User: A cysteine sits among the hydrophobic side chains of a helical site on my target, a bacterial ArsR family transcriptional regulator. What suits that surface?

Target: MSEFDVVAFCRALADETRQRILEILLEEGEKCVGDLVEQFNLSQPTISHHLSFLRQANLVARRREGKQVYYRANQDNIIHCCGMLFTRLIPDDLKLDAFTPTEDPEEEASPVVGEPGS

Starting minibinder: PSPRERMRRLKYTLIEMLRFSLKVIKRWLRQLKRALKRAEKAGDKRKARRTRRNIRYAKKEIARLIIAIRLLEGIP

Computed backbone of the complex, before any changes:
């Protein structure tokens, strides 16, 4: 993965409302749309649109419980994308020291999750 | 907006994205520190070693993010 899809990630994060939605979900846990509307001076359709945008970027997941739909942050995906922003800007000496030998994620962003032998 | 104003807006948007990333990695570091305490209490030496490695990685990422933000803030 010499070129990660920075456009999709940057588009998802290039909005203050979407950044704040992610912060709320990371700090407070999952929320329904109504909970989020209460924290913003925005309409429910606008909040739902932002959540859909974040979901398409795989930064949030949704689940249904009864008649309510809940959203939660995909923290591992968010951490991974935040880390990828800086692999191109690493100074040479920090580069030698900085990466864990986690097989730079060019093909397998996460090694096989134990599926084939477990 | 003029081209210069668009460039300034782009700079501030990038700085905000870097600040968001910094918050995320700092939160991850707190989780790693708690996970390390649990692994040490359980005697799970392999998990403790992996967690210490991830703690070192998270700390280095935090330092890089701080440097990147300061470099961008220094550009007119």
């Amino acid at each position: 993965m010499s070129e990660f899809d920075v456009v999709a990630f940057c588009r998802a994060l290039a909005d203050e409302t979407r950044q704040r939605i992610l912060e709320i979900l990371l700090e407070e846990g999952e929320k329904c749309v109504g909970d989020l509307v209460e924290q913003f001076n925005l309409s429910q359709p606008t909040i739902s649109h932002h959540l859909s945008f974040l979901r398409q970027a795989n930064l949030v997941a949704r689940r249904r419980e009864g008649k309510q739909v809940y959203y939660r942050a995909n923290q591992d995906n968010i951490i991974h994308c935040c880390g990828m922003l800086f692999t191109r800007l690493i100074p040479d000496d920090l580069k030698l020291d900085a990466f864990t030998p986690t097989e730079d994620p060019e093909e397998e962003a996460s090694p096989v999750v134990g599926e084939p032998g477990s | 907006p003029s081209p210069r104003e668009r460039m300034r807006r782009l700079k501030y948007t990038l700085i905000e994205m870097l600040r968001f990333s910094l918050k995320v990695i700092k939160r991850w570091l707190r989780q790693l520190k708690r996970a390390l305490k649990r692994a040490e209490k359980a005697g799970d030496k392999r998990k403790a070693r992996r967690t210490r490695r991830n703690i070192r990685y998270a700390k280095k990422e935090i330092a890089r993010l701080i440097i990147a933000i300061r470099l961008l803030e220094g550009i007119p």

Model: The binder meets it mainly with its first helix, supported by the second. All structures and effects here come from computation, not from experiment.

User: Binder Ile25, in the first helix, touches target Ile79. Where does the I25F variant stand relative to the start?

Model: Far ahead in predicted binding, so it becomes the current lead. The ring keeps target Ile79 and adds Cys82 and Gly83, probably filling space that the tiny glycine leaves open.

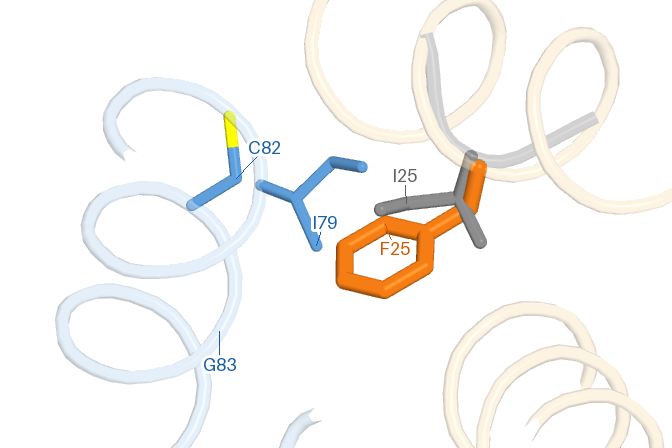
I25F is shown with target Ile79, Cys82 and Gly83, with the old side chain gray, the new one orange and target residues blue. These views use one predicted model apiece and draw its polar contacts as dashes; a bond that most other predictions lack is treated as absent in the text.

User: Second-helix Arg64 touches target Phe86 and forms a salt bridge with Asp92. True or false: R64L would boost affinity.

Model: False; predicted affinity stays level, so the edit is dropped. Leucine keeps target Phe86, and hydrophobic contact may offset the lost bridge.

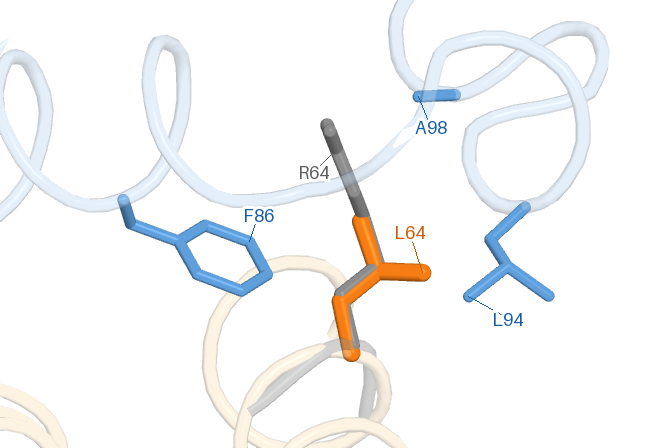
R64L is shown with target Phe86, Leu94 and Ala98.

User: I need a binder at least as good as the current lead. Does F25Q, replacing the ring against target Ile79, Cys82 and Gly83, clear that bar?

Model: No, it is predicted to fall far short. No reliable bound arrangement emerges, but a polar amide presumably suits this nonpolar patch poorly.

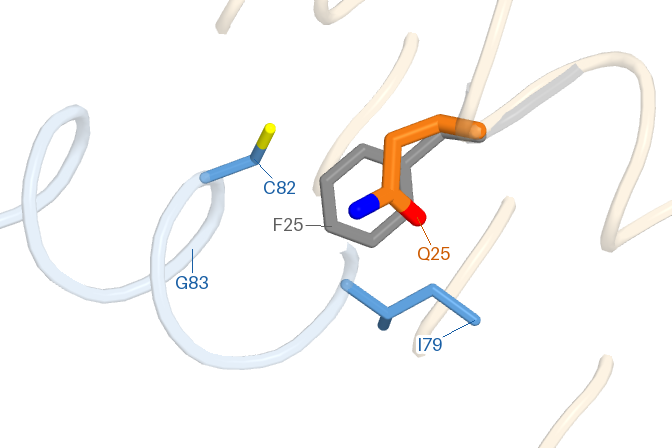
F25Q is shown with target Ile79, Cys82 and Gly83.

User: Second-helix Ala68 touches target Ile90. Is A68F an upgrade?

Model: No, more of a predicted sidegrade. The ring adds target Pro91 and Leu94, but binder Arg27 loses its salt bridge to target Glu27, perhaps cancelling the gain.

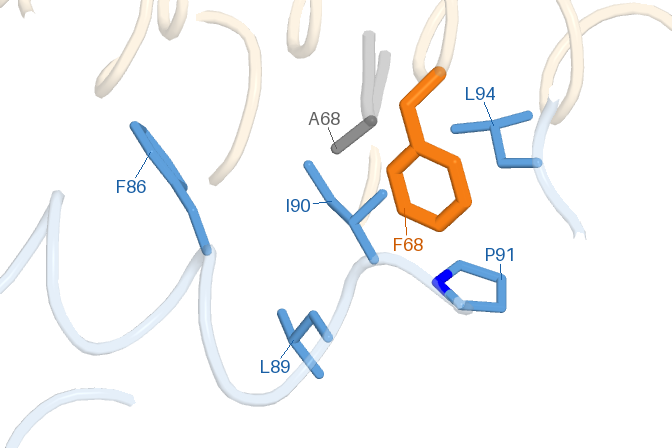
A68F is shown with target Ile90, Pro91 and Leu94.

User: The binder's first-helix Glu16 only grazes target Gln19. Where does E16S stand?

Model: Ahead in the predictions, and it joins I25F in the current lead. Serine hydrogen-bonds to target Gln19. Removing the charge may also help, since the starting model places it near the target's own Glu16.

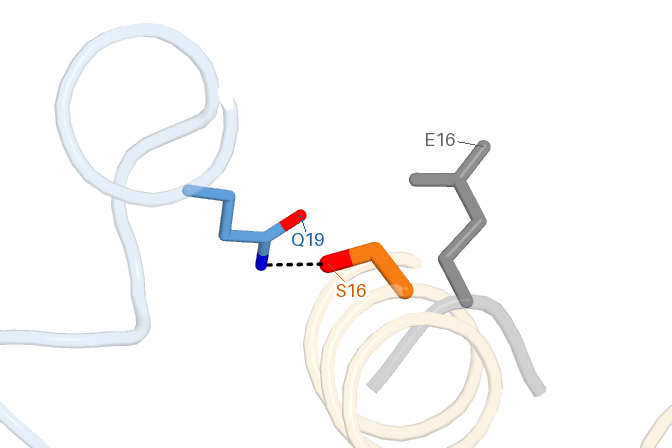
E16S is shown with target Gln19.

User: First-helix Met17 lies against target Cys10, Leu13, Ala14 and Phe86, while second-helix Lys59 has no lasting contact. True or false: M17Y with K59Y would boost affinity.

Model: False; predicted affinity drops sharply. Binder Tyr17 hydrogen-bonds to the backbone of target Cys10 and reaches Leu85, but loses Ala14 and Phe86. Binder Tyr59 finds no partner. The rigid ring at 17 may fit poorly, though neither edit is tested alone.

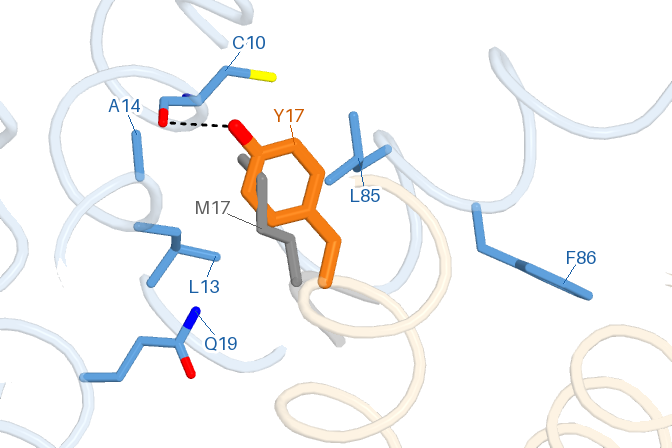
M17Y is shown with target Cys10, Leu13, Ala14 and Leu85.

User: First-helix Ser21 touches target Cys82 and Phe86. Is S21L at least as good as the current lead?

Model: Yes, a predicted match, though it is not adopted. Leucine meets target Phe9, Leu13 and Cys82, but binder Val24 loses target Ile79 and binder Phe25 loses target Gly83, possibly an even trade.

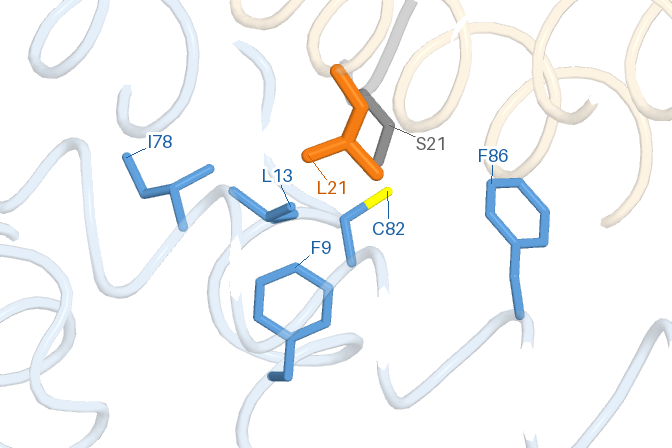
S21L is shown with target Phe9, Leu13 and Cys82.

User: First-helix Phe20 nestles among target Leu13, Gln19, Leu22, Glu23, Ile78 and Cys82. Second-helix Arg53 has no regular partner. Is F20Y with R53I an upgrade?

Model: No, a large predicted downgrade, with no dependable model of the complex. Burying a hydroxyl in that pocket could be costly, but R53I may contribute.

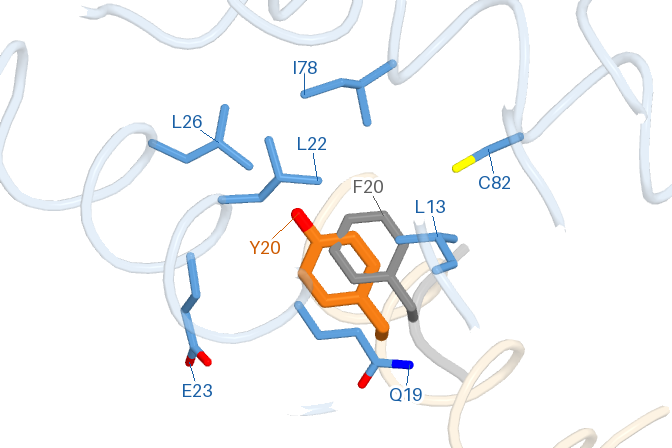
F20Y is shown with target Leu13, Leu22 and Ile78.

User: Second-helix Arg56 makes no consistent target contact. Where does R56M stand?

Model: Level with the current lead in predicted binding, and it is set aside. Methionine also finds no partner, which probably explains the tie.

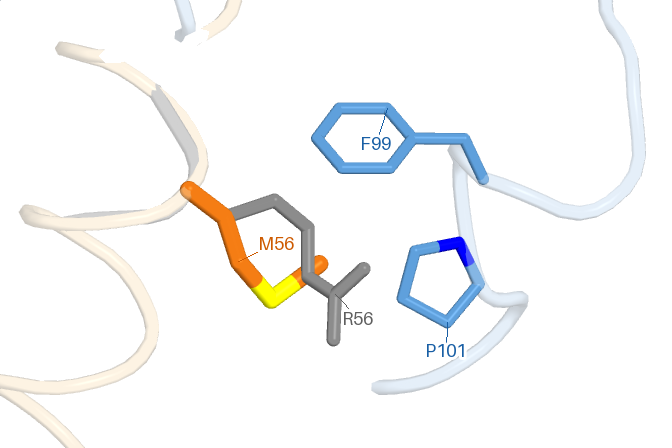
R56M is shown with target Phe99 and Pro101.

User: Second-helix Lys60 forms a salt bridge with target Asp92. True or false: K60R would boost affinity.

Model: False; computed affinity stays level. Arginine holds no stable contact, suggesting that the bridge matters little.

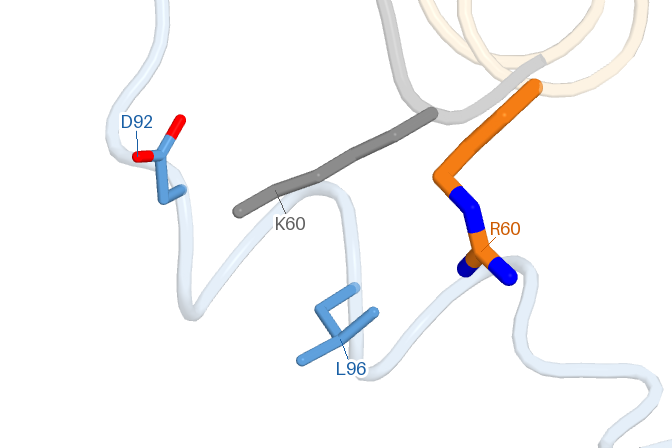
K60R is shown with target Asp92 and Leu96.

User: First-helix Gln31 hydrogen-bonds to target Gln75, while binder Arg53 is unengaged. Does Q31T with R53Y clear the bar set by the current lead?

Model: No, it is predicted to fall short. Threonine loses the hydrogen bond, while tyrosine reaches target Phe99. The loss may outweigh the gain, although the edits are not separated.

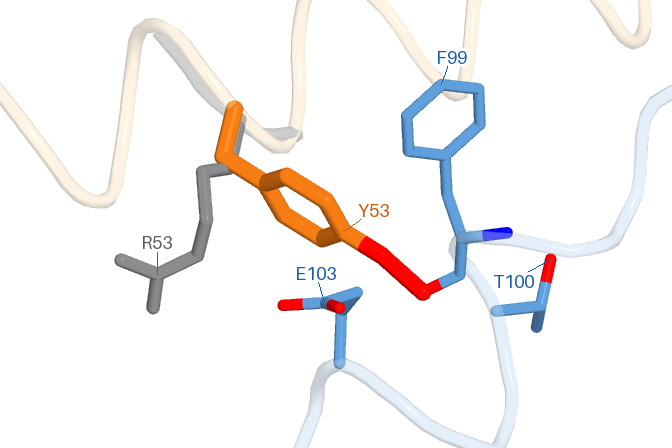
R53Y is shown with target Phe99, Thr100 and Glu103.

User: First-helix Tyr12 hydrogen-bonds to target Glu16. Binder Arg27 bonds to the backbone of target Leu26 and pairs with Glu27. Is Y12L with R27D an upgrade?

Model: No, a predicted downgrade. Those bonds disappear, and aspartate puts a negative charge beside target Glu27. Repulsion and lost bonds at either position are plausible causes.

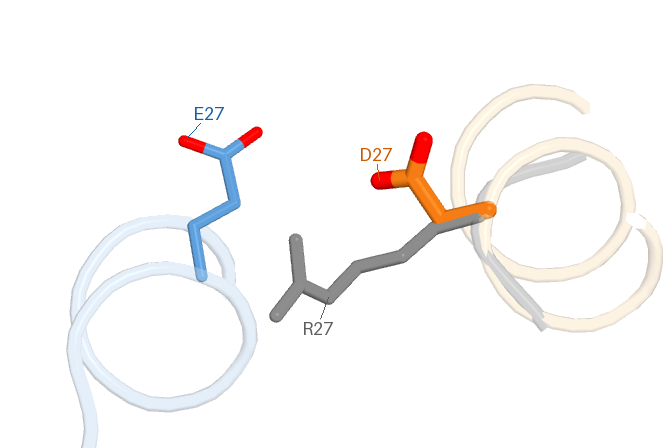
R27D is shown with target Glu27.

User: In the current lead, binder Arg64 hydrogen-bonds to the target backbone at Thr87, Ile90 and Pro91, and pairs with Asp92. Where does R64L stand on this background?

Model: Level in predicted binding, so arginine stays. Leucine rests against target Phe86 and Lys95 instead, suggesting that the polar network is replaceable.

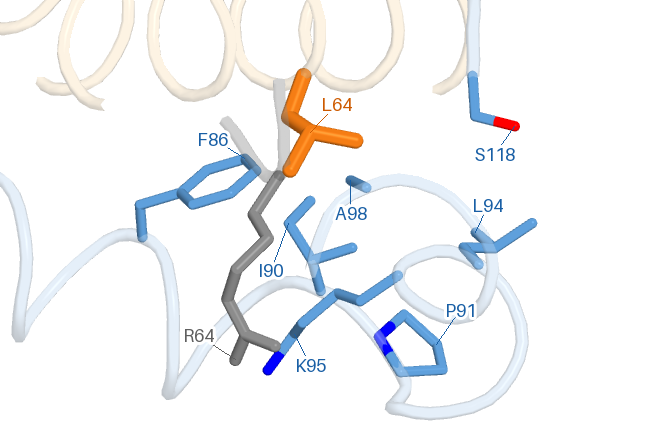
R64L is shown with target Phe86, Ile90, Pro91 and Lys95.

User: Binder Ser21 touches target Cys82 and Phe86, and second-helix Glu61 hydrogen-bonds to target Thr87. True or false: S21L with E61M would boost affinity.

Model: True, predicted affinity goes up, and both edits enter the current lead. Leucine contacts target Phe9, Leu13 and Cys82, while methionine covers Cys82 and Phe86. Since S21L alone ties, the gain likely comes from methionine's hydrophobic contact, by itself or together with leucine.

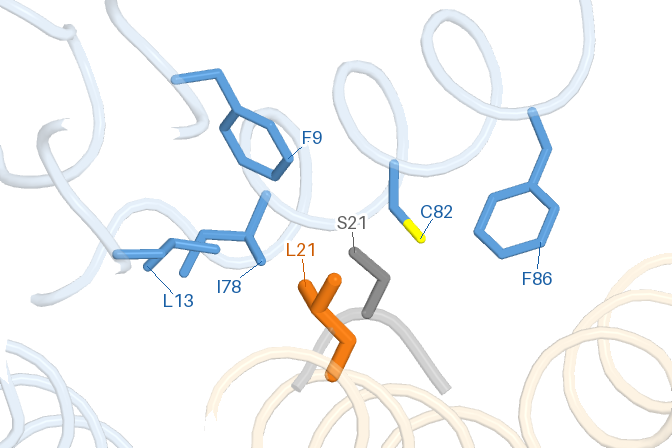
S21L is shown with target Phe9, Leu13, Cys82 and Phe86.

User: Second-helix Leu65 leans on target Phe86. Does L65A at least match the current lead?

Model: No, it falls short in the predictions. Alanine still touches target Phe86, but a lone methyl group probably covers the ring less well.

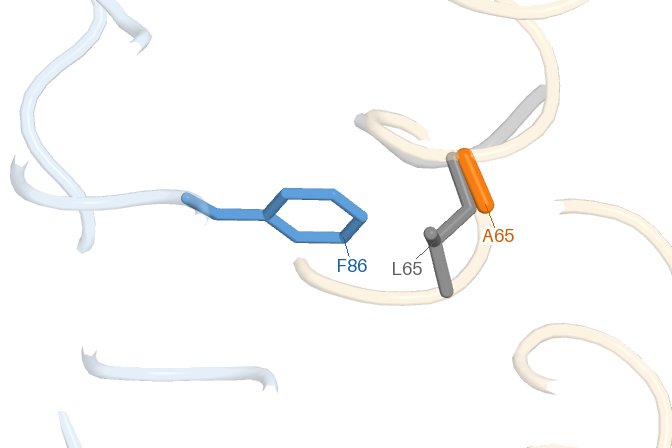
L65A is shown with target Phe86.

User: Binder Met17 now touches target Cys10, Leu13 and Ala14. Is M17I an upgrade?

Model: No, a predicted sidegrade, so methionine stays. Isoleucine reaches the same residues, apparently supplying a comparable hydrophobic surface.

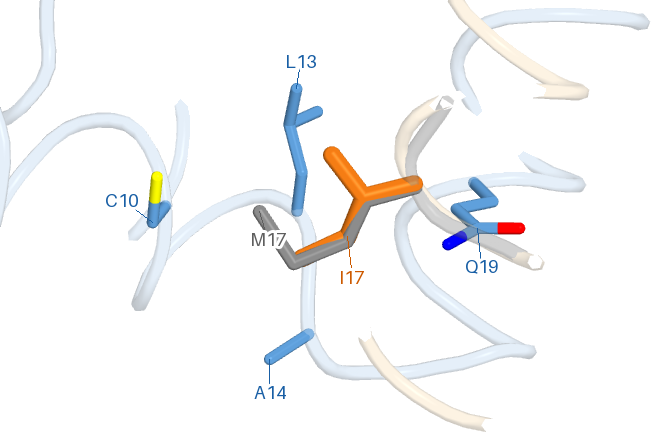
M17I is shown with target Cys10, Leu13 and Ala14.

User: Binder Phe20 contacts target Leu13, Gln19, Leu22 and Glu23, and binder Met61 contacts target Cys82 and Phe86. Where does F20T with M61V stand?

Model: Far behind in predicted binding. Threonine hydrogen-bonds to target Gln19 and Glu23 but loses Leu13 and Leu22, while valine only brushes target Cys82 and Gly83. Both edits shed hydrophobic contact, so either or both could be responsible.

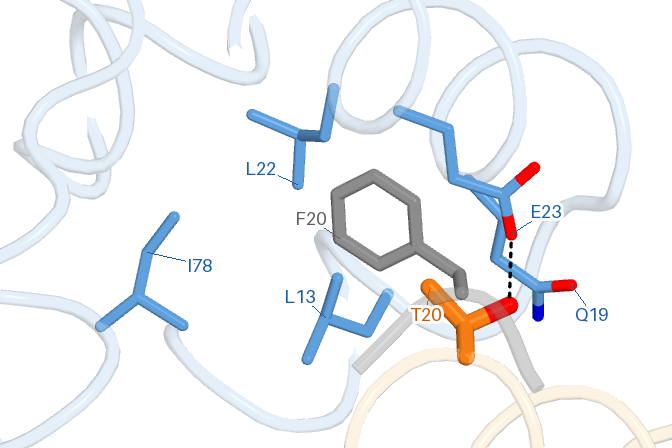
F20T is shown with target Leu13, Gln19, Leu22 and Glu23.

User: Which design ranks best overall?

Model: The variant carrying E16S, S21L, I25F and E61M, which has a confidently modelled interface and is predicted to bind far better than the start.

Its sequence: PSPRERMRRLKYTLISMLRFLLKVFKRWLRQLKRALKRAEKAGDKRKARRTRRNIRYAKKMIARLIIAIRLLEGIP

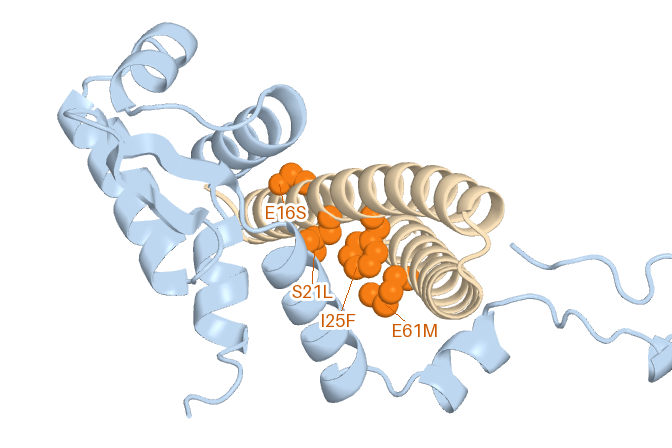
The whole complex shows the target in pale blue and the binder in pale orange, with side chains that differ from the start as orange spheres.

User: What does this target want from a binder?

Model: The predictions favor a hydrophobic center with polar edges. On the binder's first helix, that means phenylalanine at 25 against target Ile79 and Cys82, phenylalanine at 20 against target Leu13 and Leu22, and methionine or isoleucine at 17, supported by binder Val24 and Trp28. On the second helix, they favor Met61, tested alongside Leu21, and Leu65 over target Phe86.

At the edges, they favor binder Ser16 facing target Gln19 and, less certainly, binder Gln31 facing target Gln75 and binder Arg27 near target Glu27. The edits tried at binder positions 56, 60, 64 and 68 make little difference.

They argue against glutamine at binder position 25, alanine at 65 and glutamate at 16. Paired edits also cast suspicion on tyrosine at 17 or 20, smaller side chains at 20, 31 or 61, and a negative charge at 27.